Variants of a minibinder against a Morganellaceae lysozyme inhibitor

The starting design is a helical minibinder of 65 residues that lies across the strands of its target, a lysozyme inhibitor from Morganellaceae. All structures and outcomes here are computed predictions, not laboratory measurements.

Target sequence: MRFLNELKEIIFITLISSNTFASNQMFFHCTTKDGVISVYSIDDELMLTMKKNDSIVINYSSSLSKNSNFKYSYYSRFNTEYYRVTYSSGDANYSLYKNIEGENNDGGLQVTHLTNNKEYQYECIKTQTDKLDDLLNILECDKGSALGCID

Starting design: MNPEQREAVAEAIGLRRRLRQPKRTVSRERLKKALPLFKRALRRVKEPAGALELRRAIREIERRL

Binder helix 1 supplies most of the interface. Its R6, V9, A10 and I13 rest on a patch formed by target Y75, A146 and L147. Binder E7 and E11 pair with target R77, while binder R16, R17 and R18 meet an acidic group comprising target E101, D106 and E119. In the following loop, binder Q21 and R24 reach target D106 and E101, respectively. Helix 3 sets A49 against target A146, E53 against target R84 and R56 against target E119. This design is the first baseline, and a variant replaces the baseline only by ranking above it.

Trial 1. Due to E7Y, the predicted interaction is undermined. In helix 1, E7 lies against target R77 and forms a salt bridge with it. The variant cannot be placed reliably, but a neutral tyrosine would forfeit that charge pairing.

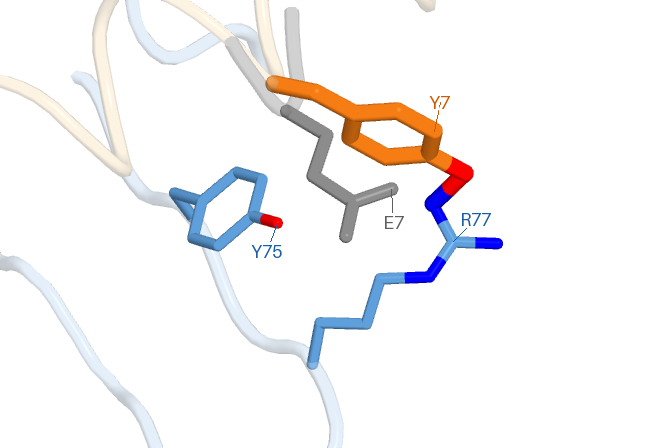
E7Y near target Y75 and R77, with the old side chain in gray, the new one in orange and target residues in blue. Here and below, any dashes link polar atoms that lie close in one sampled model; the description keeps to bonds found in a majority of the models.

Trial 2. With R6S applied, binding is expected to be reduced. Early in helix 1, R6 leans on target Y75 and L147 and hydrogen-bonds to the backbone of target A146. The new pose is uncertain, though serine is probably too short to span this patch.

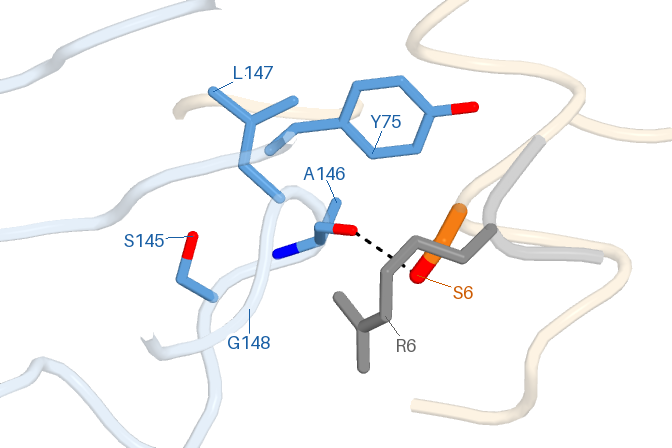
R6S beside target Y75 and the loop from S145 to G148.

Trial 3. The A49F variant, set against the baseline, is a weaker predicted binder. The methyl group of A49 in helix 3 sits against target A146. No dependable pose emerges, and a phenyl ring may be too bulky so close to the target loop.

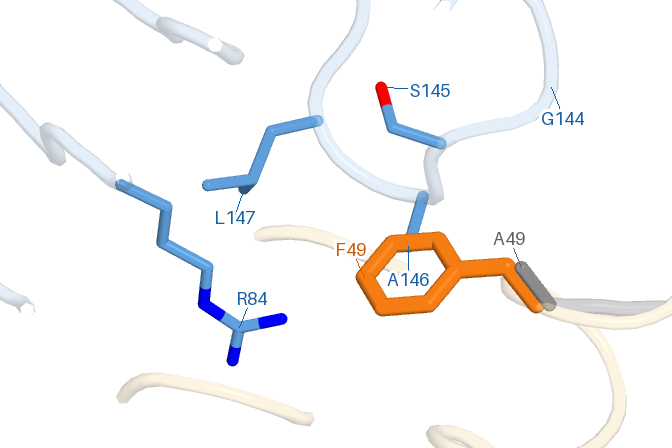
A49F overlaid on the baseline pose, with target R84 and G144 to L147.

Trial 4. For R18Y versus the baseline, the computed outcome is strongly negative for binding. R18, late in helix 1, forms a salt bridge with target E101. Losing the positive charge is a plausible cause, although the variant's placement is unresolved.

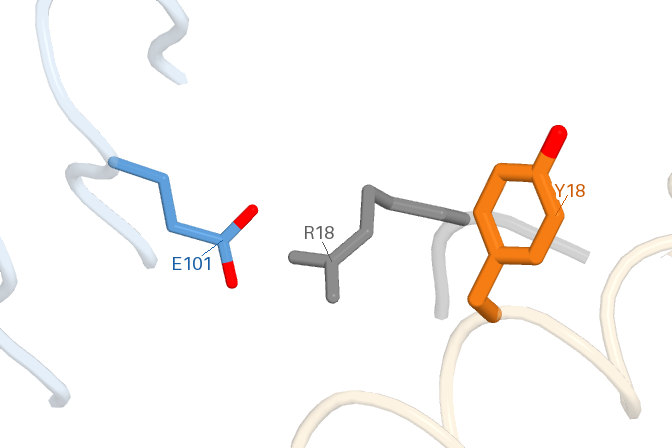
R18Y with target E101.

Trial 5. Looking at Q21S, the predicted binding verdict is highly favorable. This binder loop position trades a hydrogen bond to target D106 for one to target E123. Nearby, binder K23 gains a salt bridge to target E123, binder R24 gains one to target D106, and binder R18 settles against target E101. The smaller side chain seems to let the basic loop fit the acidic surface more closely. Q21S enters the baseline.

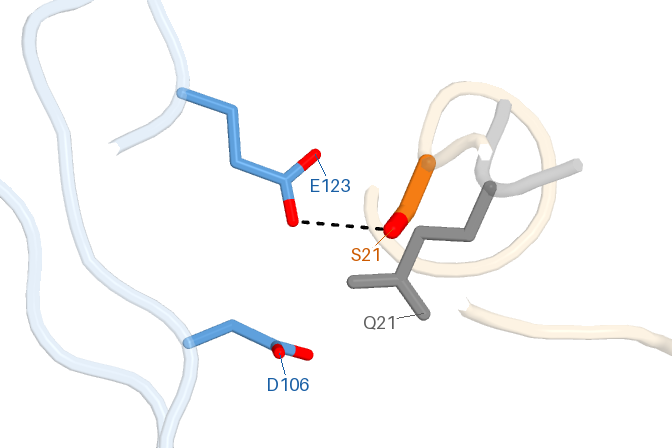
Q21S with target D106 and E123.

Trial 6. In the R16W/R17E variant, the binder's modelled hold on the target is much weaker. In the baseline's helix 1, R16 pairs with target E119 and R17 now rests on target Y97. The variant has no trustworthy pose. Removing positive charges and adding a negative one probably suits this acidic region poorly, but the substitutions cannot be judged separately.

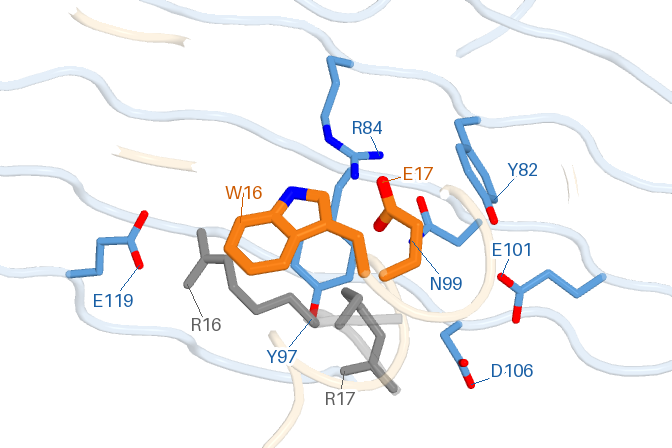
R16W/R17E overlaid on the baseline pose, with target residues including Y97, E101, D106 and E119.

Trial 7. Due to R17F, the predicted interaction is greatly reinforced. Where arginine rests on target Y97, phenylalanine nestles among target R84, Y97, Q110 and Q121, and its backbone hydrogen-bonds to that Q121. The ring likely fills this site without bringing a positive charge near target R84. Elsewhere, binder R24 gains a hydrogen bond to target N104, while binder R6 loses contacts along target S145 to L147 and binder E60 approaches the like-charged target E119. R17F is carried forward.

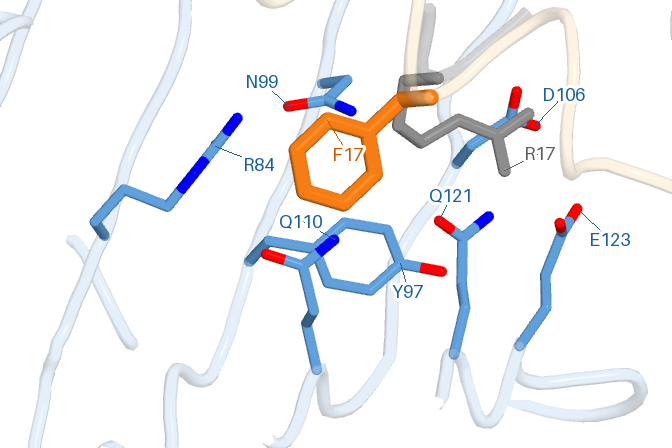
R17F among target residues including R84, Y97, Q110 and Q121.

Trial 8. With R56K applied, binding is expected to be maintained. This helix 3 position gives up a hydrogen bond to target N117, but lysine lies along target E119 and preserves the salt bridge to it. Either basic residue appears to serve, and the baseline keeps R56.

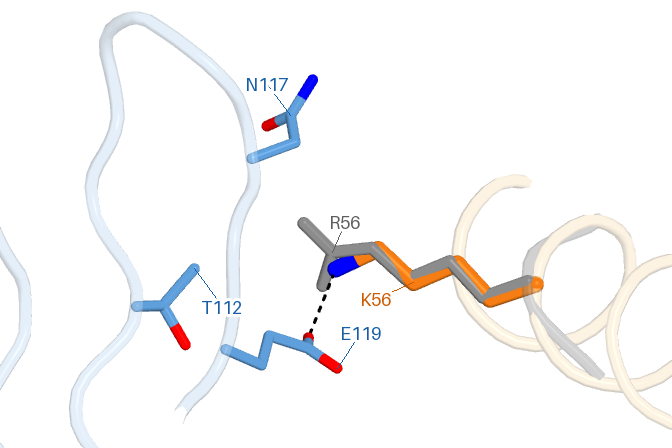
R56K with target T112, N117 and E119.

Trial 9. The F17K variant, set against the baseline, is a far weaker predicted binder. It removes the ring seated among target R84, Y97, Q110 and Q121. Its own contacts are uncertain, but a flexible, charged chain is probably a poor replacement for a flat, nonpolar face.

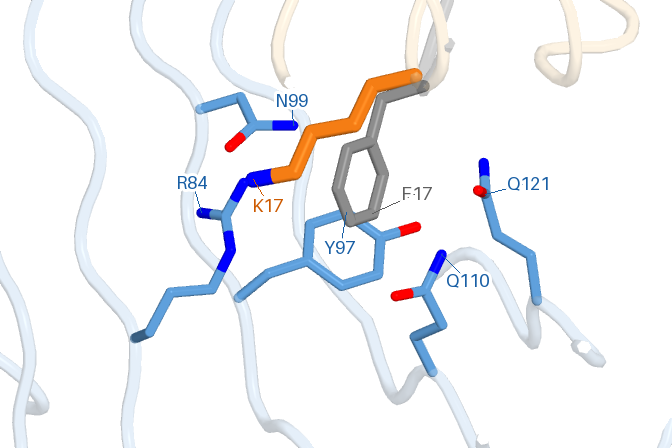
F17K overlaid on the baseline pose, with target R84, Y97, N99, Q110 and Q121.

Trial 10. For R18H versus the baseline, the computed outcome is negative for binding. Arginine's packing and salt bridge with target E101 give way to a hydrogen bond. Histidine is shorter and mostly neutral, which may explain the decline even though binder R6 recovers contacts with target A146 and L147.

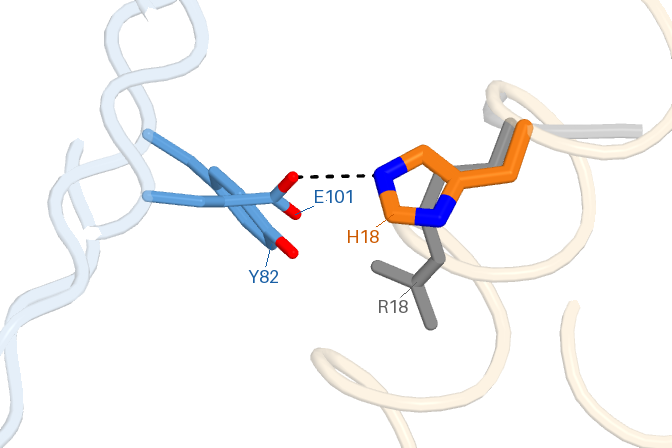
R18H with target Y82 and E101.

Trial 11. Looking at F17N, the predicted binding verdict is highly unfavorable. Asparagine hydrogen-bonds to target N99 but reproduces none of the ring's packing. The binder loop also changes partners: K23 loses target D106, and R24 exchanges target N104 for E101. A small polar group apparently cannot make up for the lost surface contact.

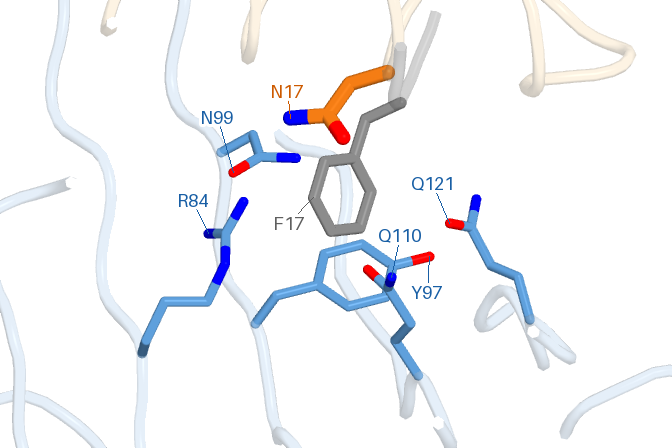
F17N with target R84, Y97, N99, Q110 and Q121.

Trial 12. In the E11D/R56K variant, the binder's modelled hold on the target is stronger. In helix 1, D11 keeps the salt bridge to target R77 on a shorter side chain. Binder K56 again pairs with target E119 and lets go of target N117. Since R56K alone is neutral, E11D probably contributes, by itself or together with the lysine, though the contacts do not show why. Both substitutions join the baseline.

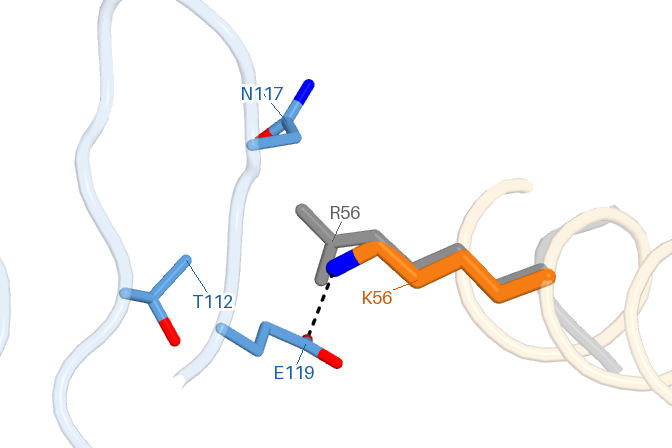
The R56K substitution with target T112, N117 and E119.

Trial 13. With R16Q, the predicted interaction is essentially undisturbed. The salt bridge from this helix 1 position to target E119 dwindles to a glancing contact, while binder E60 no longer sits close to that same acid. The effects may offset each other, or binder R20 and K56 may engage target E119 well enough already. The baseline keeps R16.

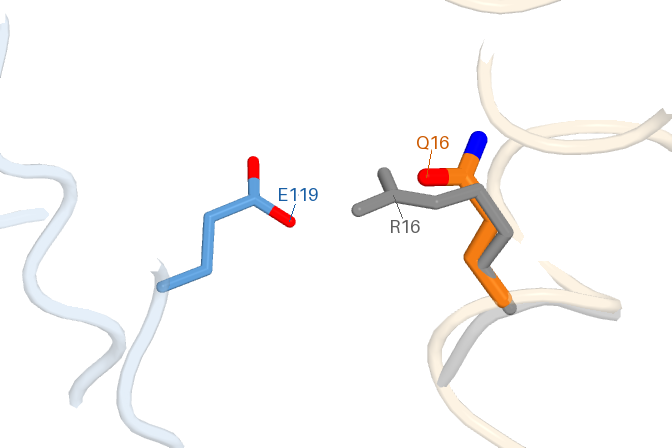
R16Q with target E119.

Trial 14. With R18Y applied to the current baseline, binding is expected to be reduced. Tyrosine still lies against target E101 and adds a hydrogen bond to target N104, but the salt bridge is gone. Together with the earlier tyrosine and histidine variants, this suggests that charge matters at binder position 18.

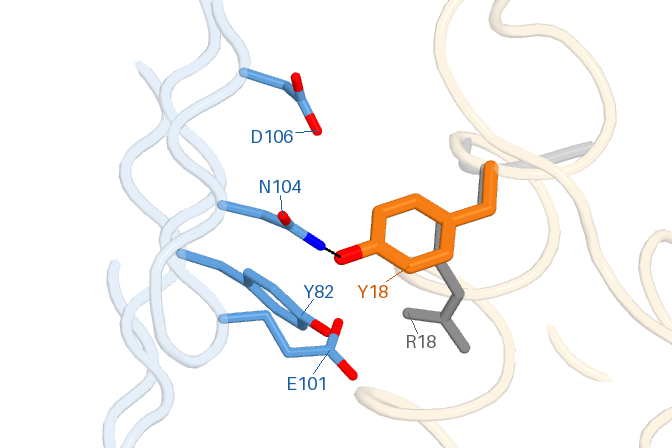
R18Y with target Y82, E101, N104 and D106.

Trial 15. The F17K variant, set against the current baseline, is a far weaker predicted binder. Lysine only grazes target Y97, N99 and Q121, so the ring's broad packing disappears. Among other shifts, binder R20 stops packing against target E119 and binder K23 loses its salt bridge to target D106. The ring may therefore also steady its neighbors.

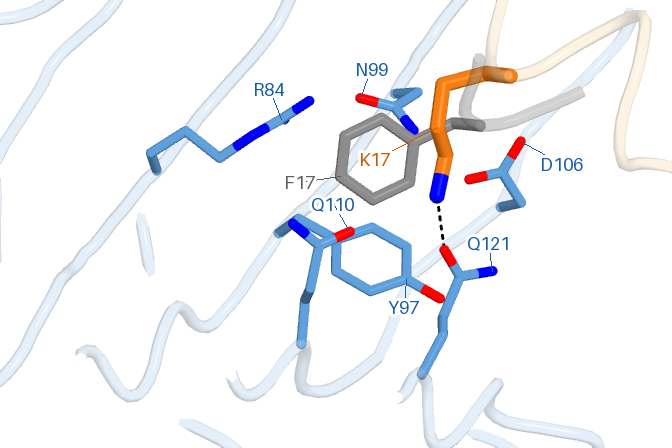
F17K among target residues including R84, Y97, N99 and Q121.

Trial 16. For K23L/A49L versus the baseline, the computed outcome is strongly negative for binding. In the binder loop, K23 pairs with target D106 and E123, while A49 in helix 3 fits against target S145 and A146. The variant finds no reliable placement. Lost charge at position 23, crowding at position 49 or both could be responsible.

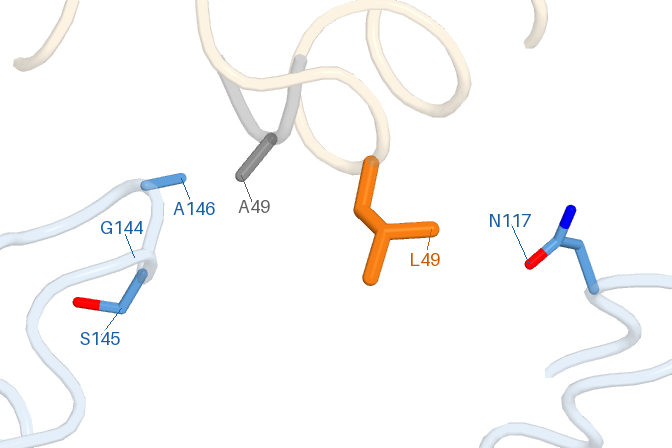
The A49L substitution overlaid on the baseline pose, with target N117, G144, S145 and A146.

Trial 17. Looking at I13L/G14S, the predicted binding verdict is highly unfavorable. In the middle of helix 1, leucine retains isoleucine's contact with target L147. Whereas glycine hardly meets target Y82 and E101, serine hydrogen-bonds to both and presses against the tyrosine, and binder R18 stops packing against target E101. These contacts do not readily explain so large a drop. Serine may crowd the helix's approach, but neither substitution is tested alone.

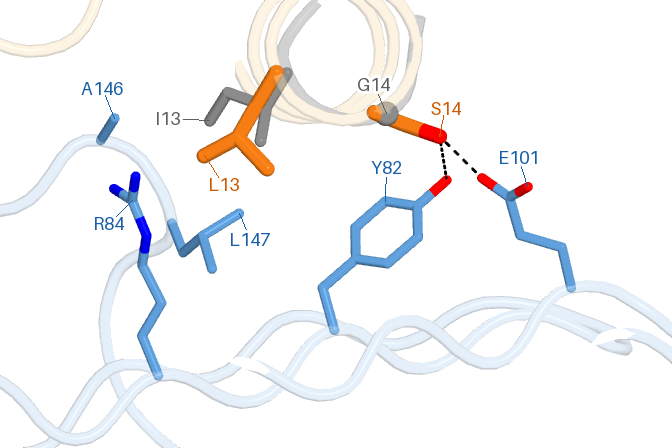
I13L/G14S with target Y82, R84, E101, A146 and L147.

The best design overall is the baseline set in trial 12. It carries E11D/R17F/Q21S/R56K, has a confidently modelled interface and is predicted to bind far better than the start.

Final design: MNPEQREAVADAIGLRFRLRSPKRTVSRERLKKALPLFKRALRRVKEPAGALELRKAIREIERRL

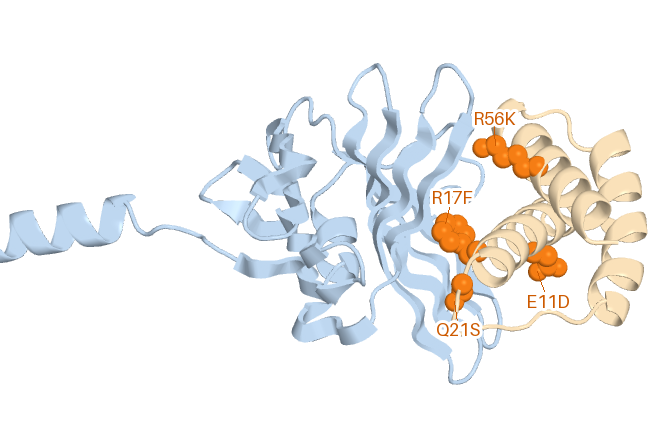
The whole final complex, with the target in pale blue, the binder in pale orange and the side chains that differ from the start as orange spheres.

Against this target, the predictions favor a nonpolar anchor surrounded by complementary charges. The clearest preferences are phenylalanine at binder position 17, seated among target R84, Y97, Q110 and Q121, and a small polar serine at position 21, whose basic neighbors K23 and R24 engage the target's D106 and E123 patch. They also favor arginine at binder position 18 for target E101, a long arginine at position 6 for target Y75 and L147, and acids at positions 7 and 11 for target R77. The region facing target E119 is more tolerant, accepting glutamine at binder position 16 and either lysine or arginine at 56.

The changes to avoid in the binder are charged or small polar residues at 17, loss of charge at 7 or 18, a short side chain at 6 and bulk at 49. On the weaker evidence of paired substitutions, the predictions also favor leaving binder I13, G14 and K23 as they are.